Q: The target is the helicase HerA central domain-containing protein from Caldiarchaeum subterraneum: MKVGVESLLRKRTIIYGEAGSGKTRLLAELLNMLSKLLPPSQITIIDLAPDRLGNIGGPVTQYTDVTVFRYLRPLKVYAPRLMASNAEDVLRYAGHNVEEARKCFRLFAASPTKLLAVNDLTIFLHGAEAEELTEYLDMAETFIATAYYGQSLAEDYGTGLSAKERERVERLLALVDVKVRLNSEPGP

The starting minibinder is: MKKRKPKRTITIEVNDKKDFKEIAKAFISVLKPKGFFPDSSKGKPVIKVSVKDDDDSKTIKITFQ

A model of the two together, with the target as the first chain:
């Protein structure tokens, strides 16, 4: 059954917003629907989200069976601000994550698929400019990604990571066709 | 400040205006089912849709109450 998800084909889409706003679940549900329109072998998922910490974060595997797709994930991804005890740890963790993300993007580039999905581009943007993505975005007909954009993870031990992250997400938004912001207000 | 049910707003900005209705339908179909938002267990959401049309883009706001 088509419910309009085919209109995301041949477009670049970013789902962004606060931690816990439903970004990864939304991505997973869209991929489940898109897998009925494309062979799953033509769908690559680069999953950069740190392992779940309490109710925050986590990989796309929480919501979908990734074994039918081309699934790329580093062996270890840190949550730099949540796992650090000081500024040096923030920068070291972010640097590690970026290098691992680059490996995933290079693997994608060696054999591109029609659809590229990235669960948490923000992990890459901690150490890379949004413009570095353009070569990979040009390789896929369809692109969908999640990105953190909020205030709940602002503490960065004075490294400037949080401000740089926000600026780079804003530049990423200028490179895409569909911008989907998930907002929520606190409830009881 | 009001402390009522969570109000969730999804804002979709689309550069290619011809597809905006189908794109909105896709996101509504994913988000409408009960339990999509983990802190929401109430009945079916009330969905409000508004559209803003600019020269270069179209913005769709979908509000769940």
């Amino acid at each position: 059954m088509k419910v309009g998800v085919e209109s995301l084909l041949r477009k670049r889409t970013i789902i962004y917003g606060e931690a816990g706003s439903g970004k990864t679940r939304l991505l997973a549900e869209l991929l489940n629907m898109l897998s009925k329109l494309l062979p799953p072998s033509q769908i690559t998922i680069i999953d950069l989200a740190p392992d779940r910490l309490g109710n925050i974060g986590g990989p796309v595997t929480q919501y979908t069976d990734v074994t039918v797709f081309r699934y790329l994930r580093p062996l270890k991804v840190y949550a730099p601000r949540l796992m650090a005890s000081n500024a040096e740890d923030v920068l070291r963790y972010a640097g590690h994550n970026v290098e691992e993300a680059r490996k995933c993007f290079r693997l994608f580039a060696a054999s591109p698929t029609k659809l590229l999905a990235v669960n948490d581009l923000t992990i890459f943007l901690h150490g890379a400019e949004a413009e570095e993505l353009t070569e990979y975005l040009d390789m896929a007909e369809t692109f969908i990604a999640t990105a953190y954009y909020g205030q709940s993870l602002a503490e960065d031990y004075g490294t400037g990571l949080s401000a740089k992250e926000r600026e780079r997400v804003e530049r990423l938004l200028a490179l895409v066709d569909v911008k989907v912001r998930l907002n929520s207000e606190p409830g009881p | 400040m009001k402390k009522r049910k969570p109000k969730r707003t999804i804002t979709i900005e689309v550069n290619d205006k011809k597809d905006f209705k189908e794109i909105a339908k896709a996101f509504i179909s994913v988000l409408k089912p009960k339990g999509f938002f983990p802190d929401s267990s109430k009945g079916k959401p009330v969905i409000k849709v508004s559209v803003k049309d600019d020269d270069d883009s179209k913005t769709i706001k979908i509000t769940f109450q």

All structures and outcomes here are computed, with no laboratory measurement behind them.

In the first step, are I10Q and S29W predicted to help or hurt?

A: They hurt. Gln10 still lies against the target's Leu182, as Ile10 does, and Trp29, like Ser29, only grazes the target's Met33. A polar amide may suit the leucine less well, but the contacts, which even grow elsewhere, do not explain the loss.

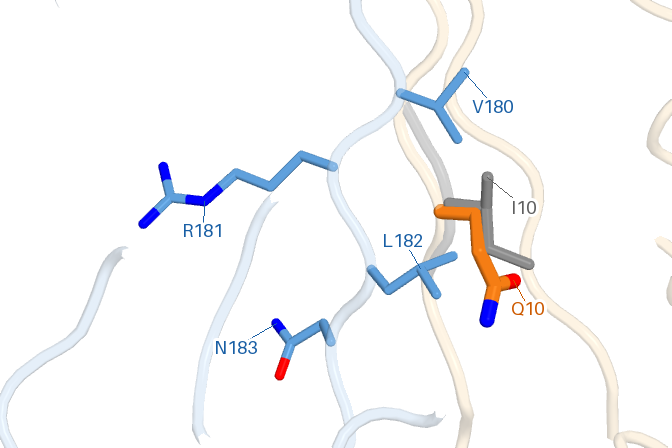
I10Q near target Val180, Arg181, Leu182 and Asn183, with the old side chain gray, the new one orange and target residues blue. These views use one predicted model apiece and draw its polar contacts as dashes; a bond that most other predictions lack is treated as absent in the text.

Q: Is the binder expected to bind better with I10L, I12W and D19E?

A: No, far worse, and no reliable placement emerges. Beforehand, Ile10 and Ile12 rest on target Leu182 and Val180, and Asp19 forms a salt bridge with target Lys11. The bulky tryptophan may not fit, though the three mutations cannot be separated.

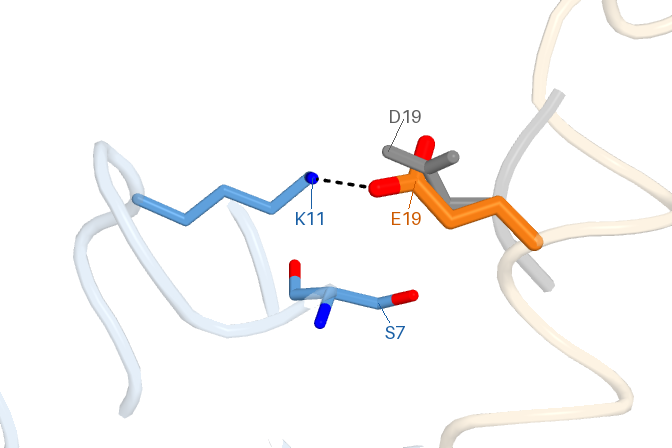
D19E beside target Ser7 and Lys11.

Q: Do K7R and T9I strengthen or weaken the modelled complex?

A: They strengthen it, making this the best design so far. Both positions, on the binder's first strand, keep their backbone hydrogen bonds to the target. Arg7 adds a salt bridge with target Glu185, and Ile9 now leans against that glutamate. Binder Arg4 also reaches target Gly187 and Pro188. Charge pairing and added packing may both contribute.

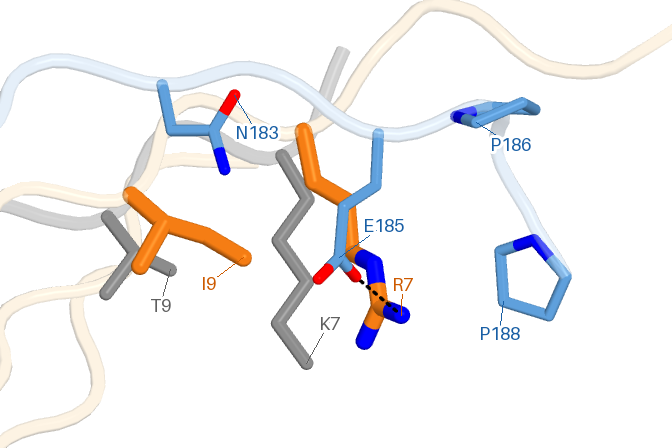
K7R and T9I with target Asn183, Glu185, Pro186 and Pro188.

Q: True or false: compared with the best design so far, R4A and R7L change predicted binding very little.

A: False; it deteriorates. Ala4 gives up the contacts with target Gly187 and Pro188. Leu7 loses both the salt bridge and the backbone bond to target Glu185, and merely brushes Asn183. Removing both arginines seems to loosen this end of the interface.

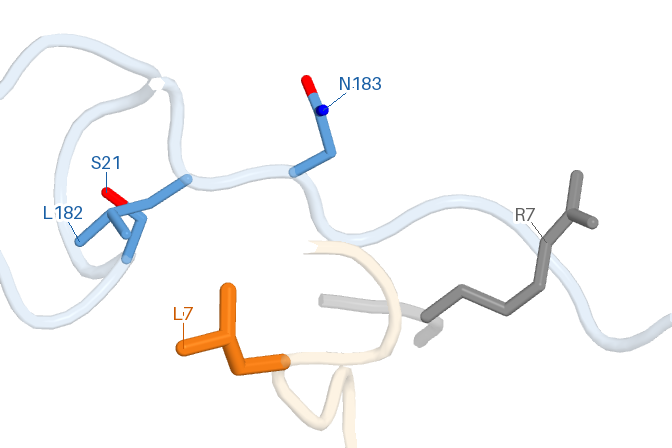
R7L near target Ser21, Leu182 and Asn183, with the old binder overlaid on the new pose.

Q: Should T11D, N15T and I60L help or hurt, according to the predictions?

A: They help, and all three carry forward. Asp11 keeps the backbone pairing with target Arg181. In the loop after the strand, Thr15 trades asparagine's bonds to target Val176 and Lys179 for a second hydrogen bond to the Asp177 backbone. Position 60 stays off the interface. Elsewhere, binder Glu22 bonds to target Ser7, while Glu13 loses its salt bridge to target Lys179. No single mutation can take the credit.

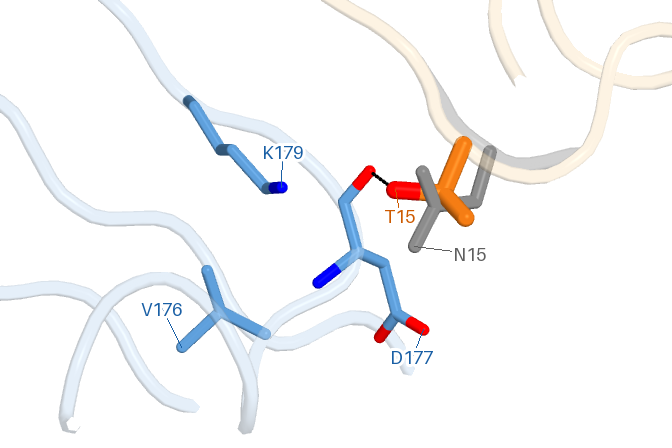
N15T with target Val176, Asp177 and Lys179.

Q: Do E13Y and F36M give better predicted binding?

A: No, much worse. Tyr13 preserves glutamate's backbone pairing and contact with target Lys179, but has no charge to complement it. In a binder loop, Met36 still meets target Arg25 and Leu26, yet loses phenylalanine's contact with Glu29 and backbone bond to Arg25. A flexible chain may cover this helix less well than a ring.

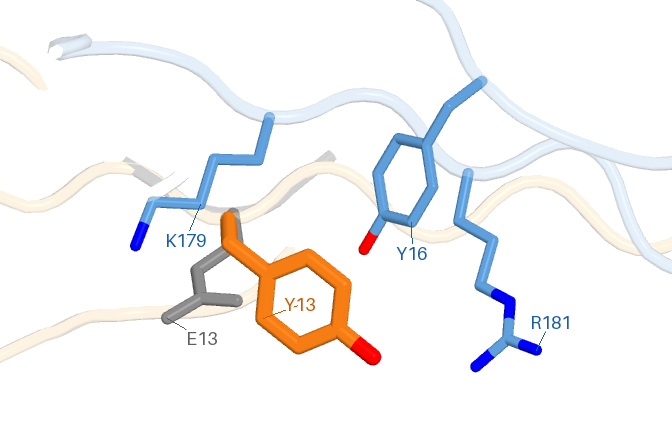
E13Y with target Tyr16, Lys179 and Arg181.

Q: Are D11V and I12E expected to strengthen or weaken the complex?

A: They weaken it greatly, leaving the binder's position uncertain. Asp11 pairs with target Arg181 through its backbone, which valine could also do. The likelier problem is replacing Ile12, which rests on target Val180, with a charge that is costly to bury.

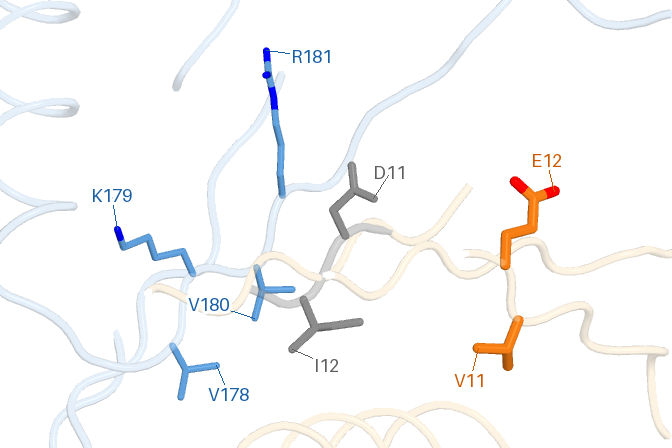
D11V and I12E near target Val178, Lys179, Val180 and Arg181, with the variant overlaid on the earlier design's pose.

Q: True or false: V14N and F36N leave modelled binding about the same.

A: False; it falls sharply. Position 14 makes only glancing contacts either way. Asn36, however, loses all of phenylalanine's hold on target Arg25, Leu26 and Glu29. A small polar group probably cannot cover that surface, and new salt bridges elsewhere do not compensate.

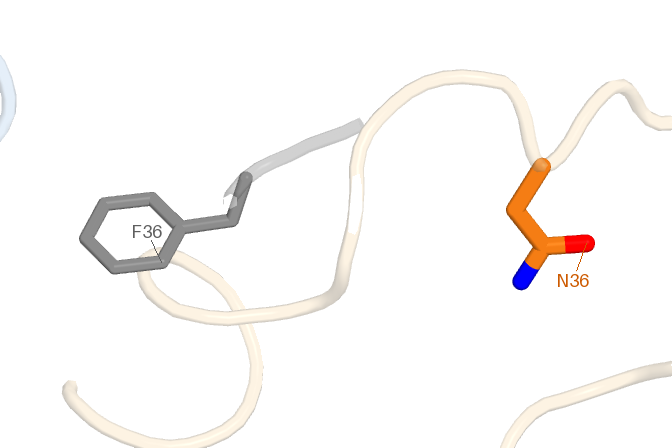
F36N, with the old binder overlaid on the new pose and no target residue close enough to draw.

Q: Do E22Q and F27G help or hurt in the prediction?

A: They hurt badly, and the binder finds no dependable pose. Both sit in its helix, where Glu22 bonds to target Ser7 and Phe27 nestles among target Leu8, Leu30 and Val180. Glycine would leave that hydrophobic patch unfilled and could destabilize the helix.

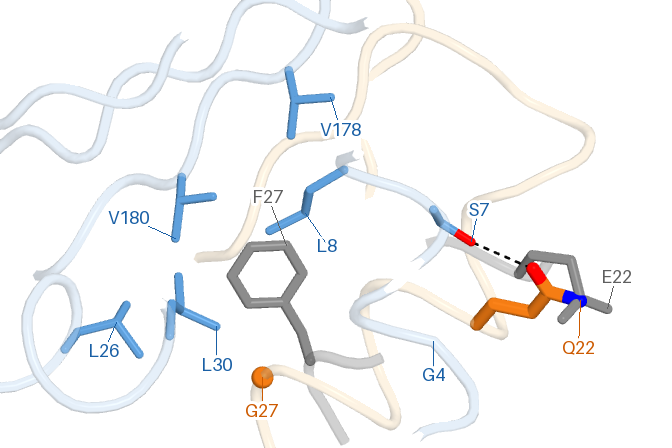
F27G and E22Q with target Gly4, Ser7, Leu8, Leu26, Leu30, Val178 and Val180.

Q: Is binding computed to be better with R8Y and I12D?

A: No, far worse, and the binder sits differently. Arg8 only skims target Asn183 and Ser184, while Ile12 lies against Val180; neither replacement keeps a lasting contact. This second acidic substitution at position 12 again suggests that a charge is unwelcome there.

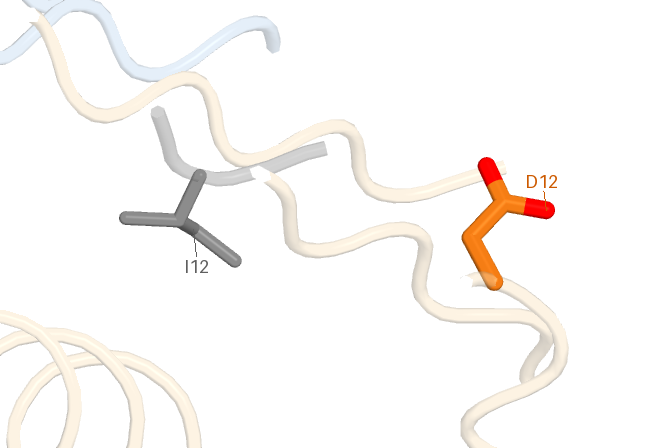
I12D, with the old binder overlaid on the new pose and no target residue within drawing range.

Q: Do E13Q and F27A strengthen or weaken the predicted complex?

A: They weaken it severely. Gln13 retains glutamate's contacts with target Lys179, though without its charge. Ala27 no longer reaches target Leu8, Leu30 or Val180. Alanine suits helices, so the missing hydrophobic bulk is a plausible cause.

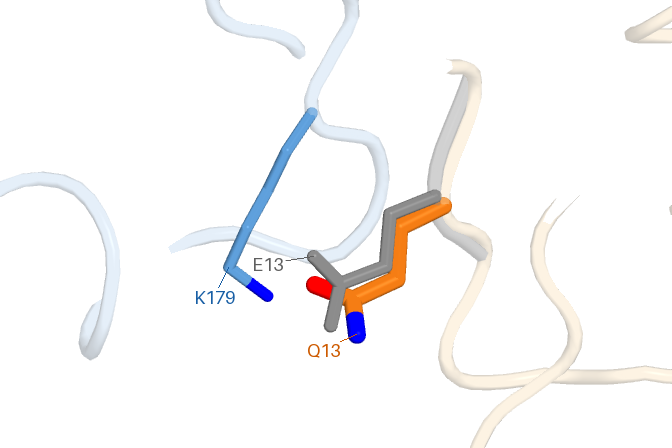
E13Q beside target Lys179.

Q: True or false: D11Y and F27L make little difference to expected binding.

A: False; it improves, and this becomes the best design so far. Tyr11 keeps the backbone pairing with target Arg181 and now lies against that residue, a good setting for an aromatic ring. Leu27 lets go of target Leu8 but holds Leu30 and Val180, so an aliphatic side chain apparently suffices. Binder Glu13 and Asp16 gain salt bridges to target Lys179 and Lys11, while Ile12 loses its contact with Val180. Either mutation could drive the gain.

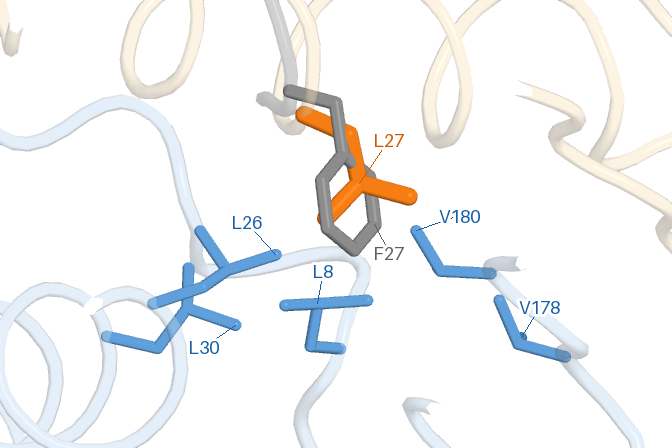
F27L with target Leu8, Leu26, Leu30, Val178 and Val180.

Q: Are Y11H and F36Y predicted to help or hurt?

A: They hurt a great deal. His11 keeps the backbone pairing but loses tyrosine's packing against target Arg181. Tyr36 hydrogen-bonds to the backbone of target Gly22, yet leaves Arg25 and Leu26. The new bond seems a poor exchange for the packing lost at both sites.

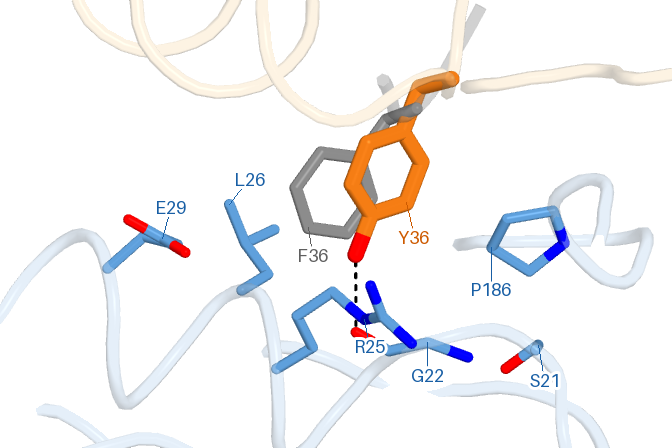
F36Y with target Ser21, Gly22, Arg25, Leu26, Glu29 and Pro186.

Q: Does the modelled binder hold the target better with V30Y and F36D?

A: No, much worse. Tyr30, in the binder's helix, adds target Val5 and Leu26 to valine's contacts with Leu30 and Met33. But Asp36 abandons target Gly22, Arg25 and Leu26, and binder Lys34 loses its backbone bond to Arg25 and its contact with Glu29. The loop's detachment probably matters, although Tyr30 may also crowd the interface.

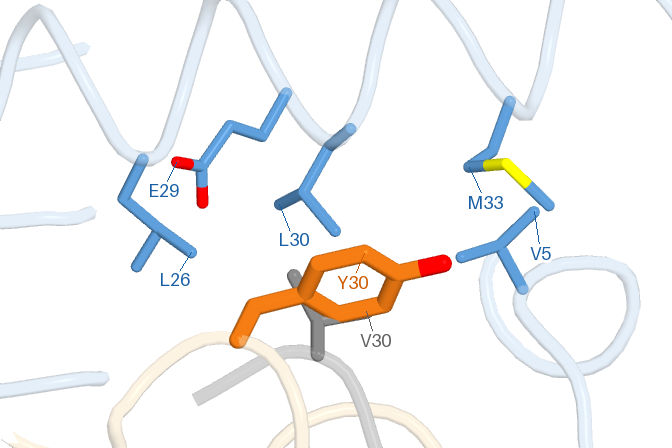
V30Y with target Val5, Leu26, Glu29, Leu30 and Met33.

Q: Do E13D, V14I and D16S strengthen or weaken the computed complex?

A: They weaken it greatly. Asp13 stays paired with the backbone of target Lys179 but loses the salt bridge, perhaps because it is shorter. Ile14, like valine, makes only faint contact, and Ser16 forfeits the salt bridge to target Lys11. Losing two charge pairs together may explain the drop.

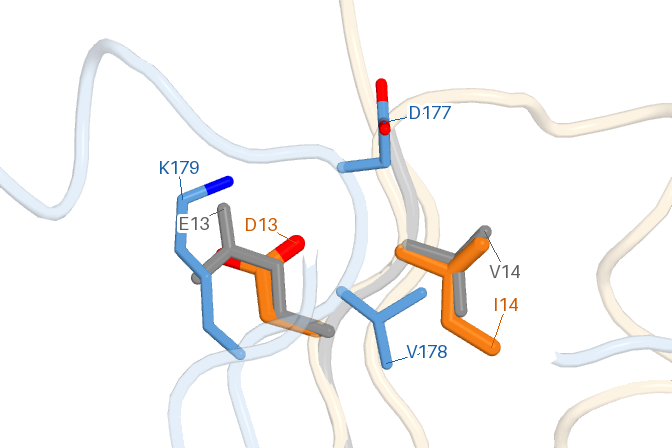
E13D and V14I with target Asp177, Val178 and Lys179.

Q: Which design is best overall?

A: The one from the D11Y and F27L step. It carries K7R, T9I, T11Y, N15T, F27L and I60L relative to the start, and is predicted to bind far better, with a confidently modelled interface: MKKRKPRRIIYIEVTDKKDFKEIAKALISVLKPKGFFPDSSKGKPVIKVSVKDDDDSKTLKITFQ

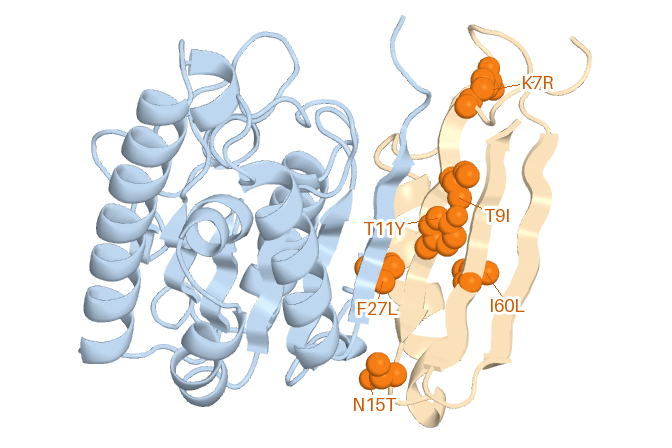
The final complex, with the target pale blue, the binder pale orange and side chains that differ from the start as orange spheres.

Q: What does this target want from a binder?

A: The predictions favor a strand whose backbone, at positions 9, 11, 13 and 15, pairs with target Asn183, Arg181, Lys179 and Asp177. Along it, they favor Arg7 near target Glu185, Ile10 against Leu182, Tyr11 against Arg181, and isoleucine at 12. Acidic side chains suit the target's lysines: Glu13 for Lys179, and Asp16 and Asp19 for Lys11.

In the binder's helix, Ile23, Leu27 and Val30 supply hydrophobic cover for target Val178, Val180, Leu30 and Met33. In the following loop, Lys34 pairs with target Glu29, and Phe36 covers Gly22, Arg25 and Leu26.

The predictions argue against acidic or very bulky residues at 12, tiny ones at 27, replacing Phe36 even with tyrosine, and giving up the acidic partners of the lysines. Because mutations always come in groups, each preference is an inference, best supported where several variants agree.